User: The target is a DUF2867 domain-containing protein: MTDPVARPRVADRVRHIPVPPAAHALSTLPRIDYENAVLAEPDPAPDRTALRWARAVLEDADAETRQALTQGWTSLGLALAPAGSDGHVLGWRVRGSTPDAVLLAADATRGLRGELLFQRAQGTLLLACFIRLDDDAARALWAQVESHHPQVMHRLLEQAVSRAT

The starting nanobody, numbered sequentially, is: QVKLQQSGGGLVQPGGSLRLSCAASESISGPYQMGWYRQAPGNQRELVATISSSGFLMYADSVKGRFTISRDNAKNTVYLQMNNLEPGDTAVYYCNLRVVVSRSGRKDYWGQGTQVTVSS

All structures and binding effects here are computed predictions, not measurements.

Does Tyr59→Phe make the binder less effective?

Model: No, it is predicted to be about equally effective. This CDR2 residue only grazes target Arg95 with or without its hydroxyl, which seems dispensable. The starting design remains the template.

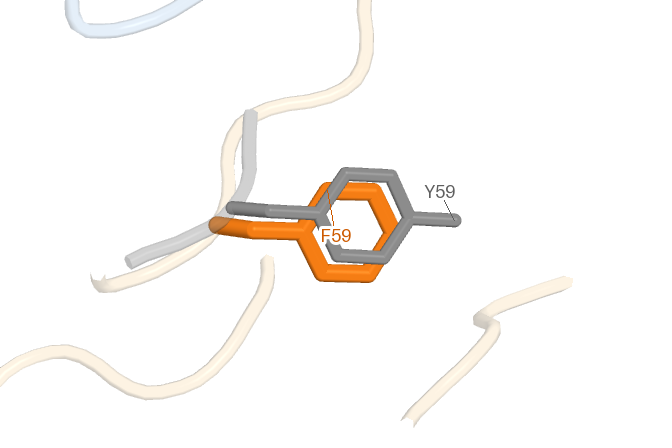
Binder Tyr59→Phe, with the old side chain gray and the new orange; target residues, where drawn, are blue. Only one of the repeated predictions is pictured each time, with dashes for its possible hydrogen bonds; some don't hold up in repeat predictions, and the text doesn't count them.

User: How does the Tyr32→Asn + Phe56→Pro + Val100→Ala variant fare against the template?

Model: It fares far worse in the prediction, with no reliable pose. In the template, binder Phe56 rests against target Leu26, Gly96 to Thr98 and Ala101 to Leu103, while Tyr32 and Val100 lie by target Ala25. Losing the ring's broad contact may matter most, but the substitutions are not separated.

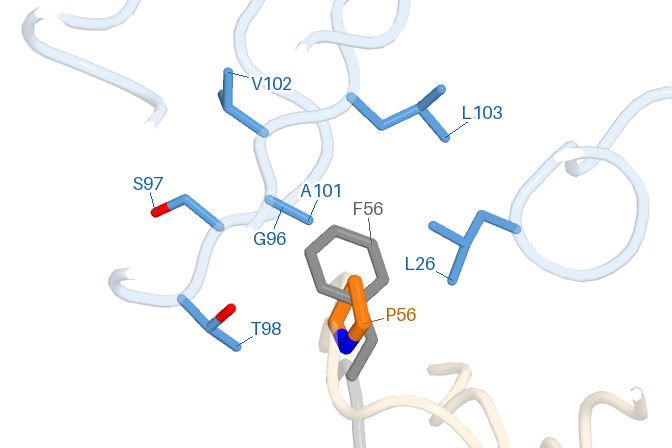
Phe56→Pro beside target Leu26, Gly96 and Leu103.

User: Tell me whether Ser52→Arg affects binding.

Model: It seems to: predicted binding weakens sharply, and no dependable complex emerges. The small CDR2 serine just brushes target Leu26, where a long, charged arginine probably lacks room.

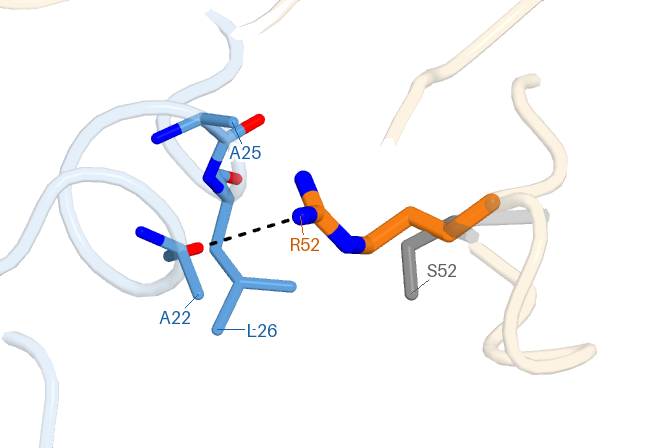
Ser52→Arg near target Ala22, Ala25 and Leu26.

User: Is the binder improved by Met58→Leu?

Model: It appears so in the prediction, and this variant becomes the template. Both CDR2 side chains sit against target Thr28, Arg95 and Leu103, and binder Gln33 gains packing against target Ala25. The less flexible leucine may fill the same space more economically.

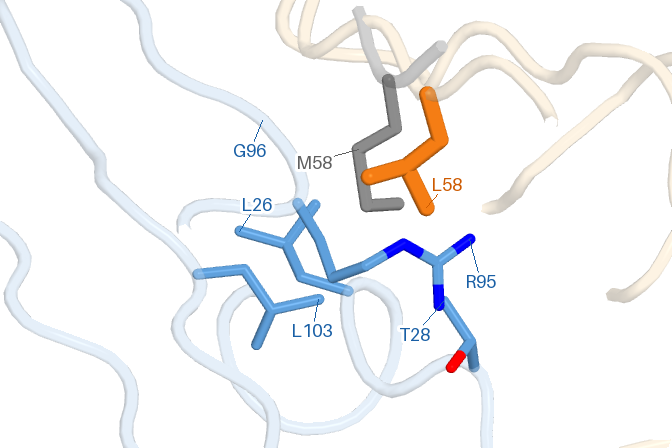
Met58→Leu with target Thr28, Arg95 and Leu103.

User: What's the verdict on Gln33→Tyr + Leu57→Glu + Arg106→Glu?

Model: Very unfavorable as modelled, with no credible pose. In the template, Gln33 hydrogen-bonds to the target backbone at Leu26, and Arg106 does so at Ser27 and Leu29, while Leu57 is peripheral. Glutamate cannot replace arginine as a donor, which is one possible cause.

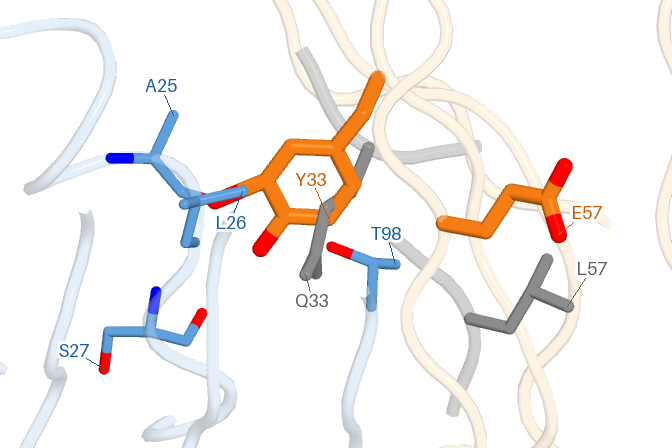
Gln33→Tyr + Leu57→Glu near target Ala25, Leu26, Ser27 and Thr98.

User: Does Ser52→Leu + Gly55→Ala + Phe56→Trp make the binder less effective?

Model: Yes, far less effective by prediction, and its placement becomes uncertain. Gly55 has no lasting contact, but Ser52 and Phe56 both border target Leu26, so enlarging them together may overcrowd that patch.

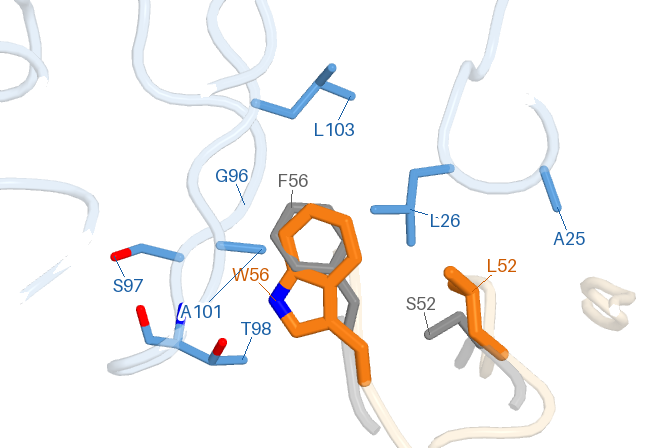
Ser52→Leu + Phe56→Trp around target Leu26, Gly96 and Leu103.

User: How does Gly55→Lys + Leu58→Phe + Tyr59→Trp compare with the template?

Model: It is predicted to fare much worse. Lys55 stays unengaged, Phe58 keeps leucine's partners, and Trp59 skims target Arg95 and Gly96. Despite new hydrogen bonds elsewhere, binder Arg106 loses target Leu29 and Ile32, and binder Pro31 loses target Ala22. The added bulk may shift the interface.

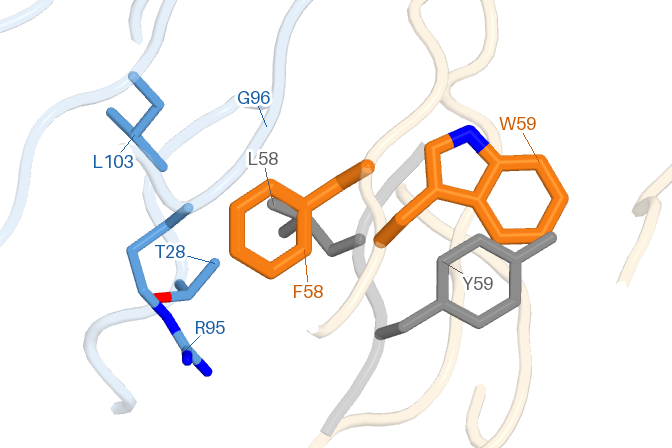
Leu58→Phe + Tyr59→Trp beside target Thr28, Arg95, Gly96 and Leu103.

User: Tell me whether Phe56→Tyr + Leu57→Gln + Val100→Tyr affects binding.

Model: It seems to: computed binding is far weaker, without a trustworthy pose. Leu57 has little contact to lose. A hydroxyl may fit poorly where Phe56 meets the target's strands, or tyrosine may be too large where Val100 meets target Ala25.

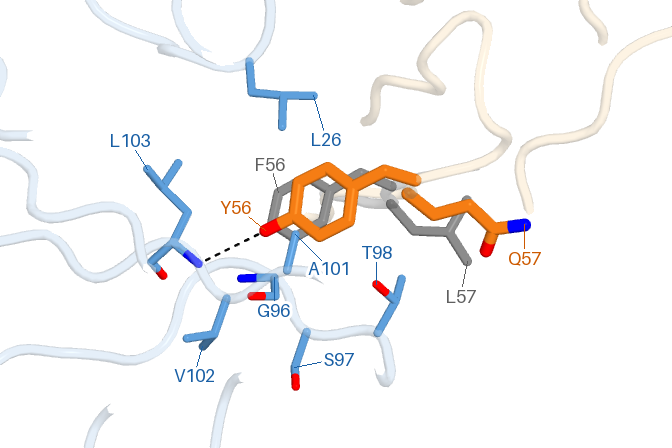
Phe56→Tyr + Leu57→Gln near target Leu26, Gly96 and Leu103.

User: Is the binder improved by Pro31→Asn + Gln33→Met + Leu58→Val?

Model: It appears so, with a large predicted gain, making this the template. In CDR1, Asn31 keeps proline's contacts with target Pro21 and Ala22. Met33 lies against target Leu26, giving up glutamine's hydrogen bond there and its contact with Ala25. Val58 retains target Thr28 and Arg95 but not Leu103. Nonpolar methionine may suit Leu26, though these contacts explain the gain poorly and no single substitution can be credited.

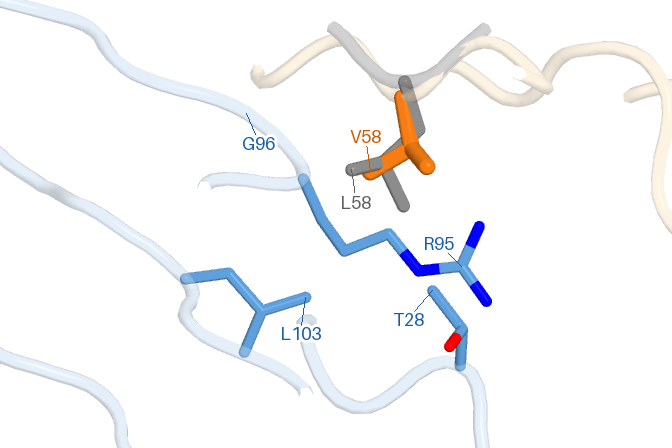
Leu58→Val with target Thr28, Arg95, Gly96 and Leu103.

User: What's the verdict on Val58→Gln?

Model: Neutral: predicted binding is about unchanged, so Val58 stays. Glutamine keeps target Arg95, trades Thr28 for Leu103 and hydrogen-bonds to the Leu26 backbone. Binder Tyr59 also gains a backbone bond with target Arg95. The cost of burying a polar amide may offset these additions.

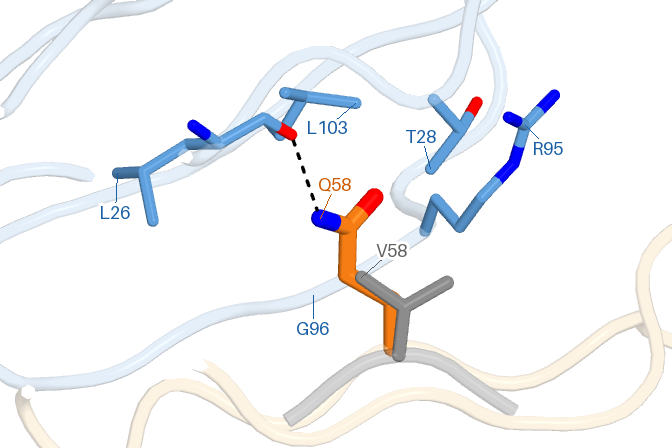
Val58→Gln beside target Leu26, Thr28, Arg95 and Leu103.

User: Does Ser54→Asp + Arg103→Lys + Ser104→Pro make the binder less effective?

Model: Yes, it is expected to be much less effective. Binder Arg103's packing against target Pro18 disappears, as do the serines' light contacts with target Leu26, His24 and Glu35. Proline may also distort CDR3, although its share is unknown.

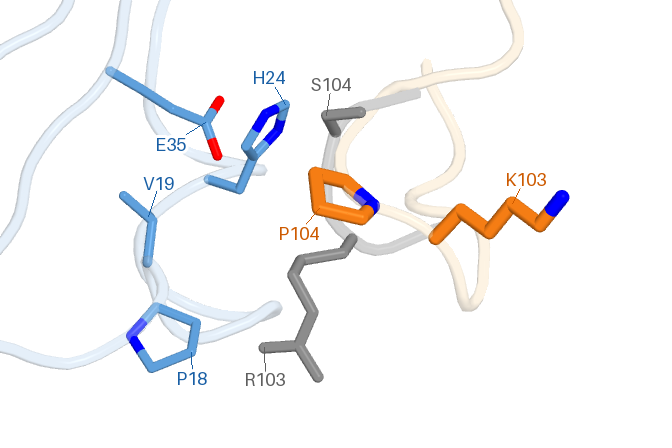
Arg103→Lys + Ser104→Pro near target Pro18, Val19, His24 and Glu35.

User: How does Tyr59→Glu fare against the template?

Model: About equally in the prediction, so Tyr59 stays. Despite its negative charge, glutamate only brushes target Arg95, as tyrosine does, suggesting a tolerant edge position.

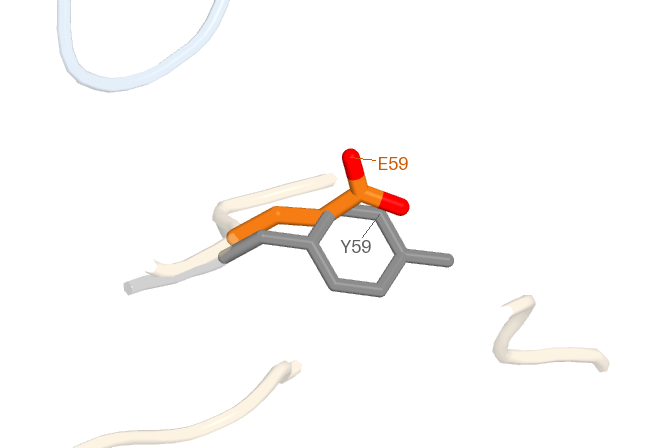
Tyr59→Glu on the binder.

User: Tell me whether Arg106→Pro affects binding.

Model: It seems to: modelled binding weakens. Proline still touches target His24, but loses Ile32 and cannot donate arginine's hydrogen bonds to the Ser27 and Leu29 backbone. Binder Met33 also loses target Leu26. New contacts, including a salt bridge from binder Asp61 to target Arg95, apparently do not compensate.

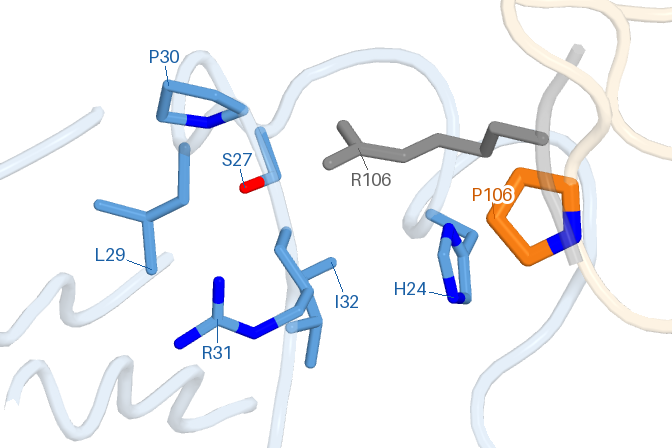
Arg106→Pro with target His24, Ser27, Leu29 and Ile32.

User: Is the binder improved by Tyr32→Asp + Phe56→His + Ser104→Arg?

Model: It appears not; predicted binding worsens greatly, with no convincing pose. Tyr32 and Ser104 make only glancing contacts, so suspicion falls on placing polar histidine against target Leu26 and Leu103, though the new charges could contribute.

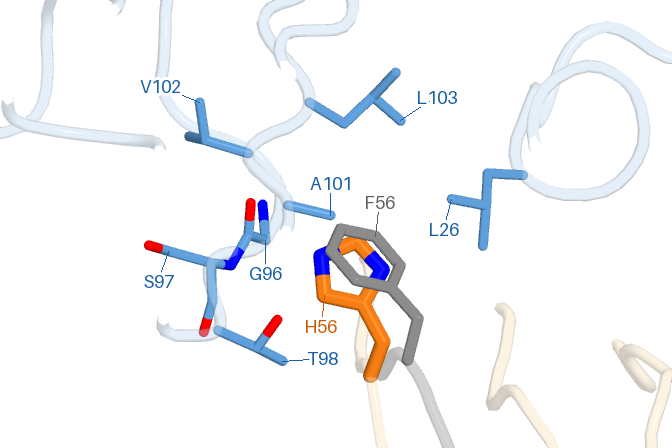
Phe56→His beside target Leu26, Gly96 and Leu103.

User: What's the verdict on Asn31→Val + Met33→Gln + Phe56→Leu?

Model: Unfavorable, with far weaker predicted binding. Leu56 reaches target Leu26, Gly96 and Ser97 but loses Thr98, Ala101 and Leu103, suggesting it cannot span the patch as a ring does. Val31 trades target Pro21 for Ala25, Gln33 replaces packing with hydrogen bonds to the target backbone, and binder Arg106 loses its bond to target Ser27.

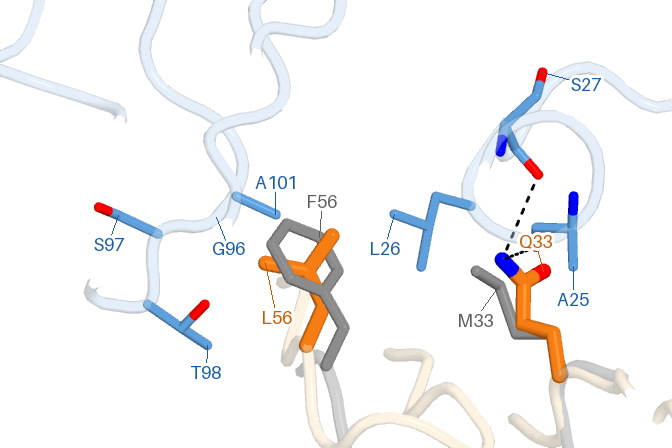
Met33→Gln + Phe56→Leu near target Ala25, Leu26, Ser27 and Gly96.

User: Does Ser53→Asn + Leu57→Ile + Gly105→Arg make the binder less effective?

Model: No, it is predicted to be more effective, and becomes the template. Position 53 remains unengaged, 57 now skims target Ser97 as well as Arg95 and Gly96, and 105 still grazes target His24. Binder Phe56 loses target Thr98. These contacts do not explain the improvement.

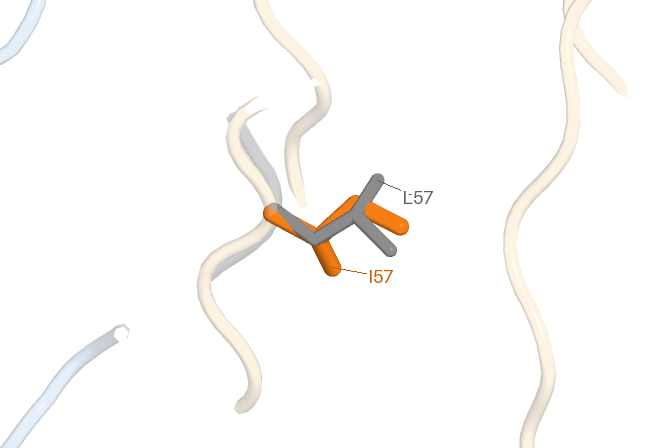
Leu57→Ile on the binder.

User: How does Phe56→Thr + Arg105→Leu + Arg106→Thr compare with the template?

Model: It fares far worse as computed, and sits differently on the target. Neither threonine holds a lasting contact, while Leu105 settles against target Leu26. Removing both the aromatic packing and Arg106's hydrogen bonds probably unseats the binder.

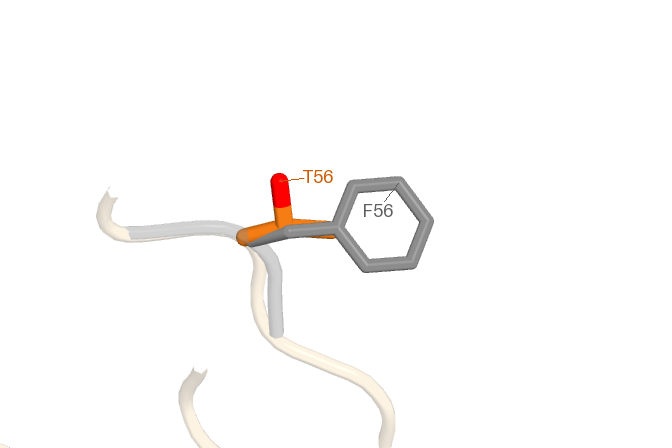
Phe56→Thr, with the old binder laid onto the new pose.

User: Which design is best overall?

Model: The template carrying Pro31→Asn + Gln33→Met + Ser53→Asn + Leu57→Ile + Met58→Val + Gly105→Arg, which has a confidently modelled interface and is predicted to bind far better than the start.

Its sequence is: QVKLQQSGGGLVQPGGSLRLSCAASESISGNYMMGWYRQAPGNQRELVATISNSGFIVYADSVKGRFTISRDNAKNTVYLQMNNLEPGDTAVYYCNLRVVVSRSRRKDYWGQGTQVTVSS

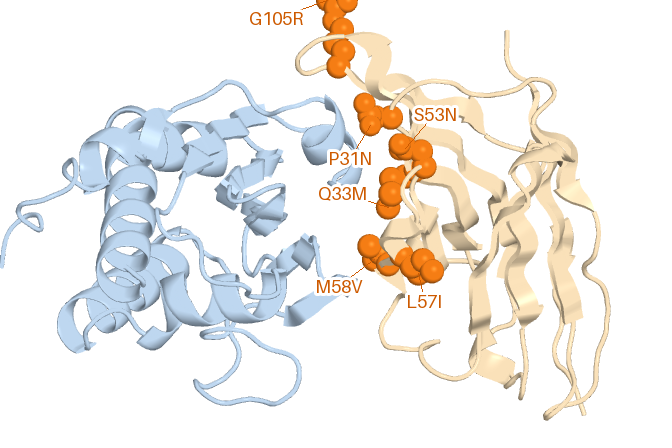
The final complex, with the target pale blue, the binder pale orange and side chains that differ from the start as orange spheres.

User: What does this target want from a binder?

Model: The predictions favor two anchors. Binder Phe56 lays a nonpolar ring across target Leu26 and the strands around Gly96 and Leu103; every variant replacing it fares far worse, though none changes it alone. Binder Arg106 supplies a long donor side chain that reaches the target backbone at Ser27 and Leu29 while resting against His24 and Ile32.

Around these, they favor the combination of Asn31 by target Pro21 and Ala22, nonpolar Met33 on target Leu26, and a modestly sized residue at 58, such as valine or glutamine, by target Arg95. Binder Leu47 and Val100 add nonpolar packing, Arg98 bonds to the backbone of target Leu29, and Asp61 forms a salt bridge with target Arg93.

Binder position 59 tolerates phenylalanine or glutamate. The predictions argue against bulk at 52, removing either anchor and, less certainly, enlarging 58 and 59 together or disturbing CDR3 at 103 and 104.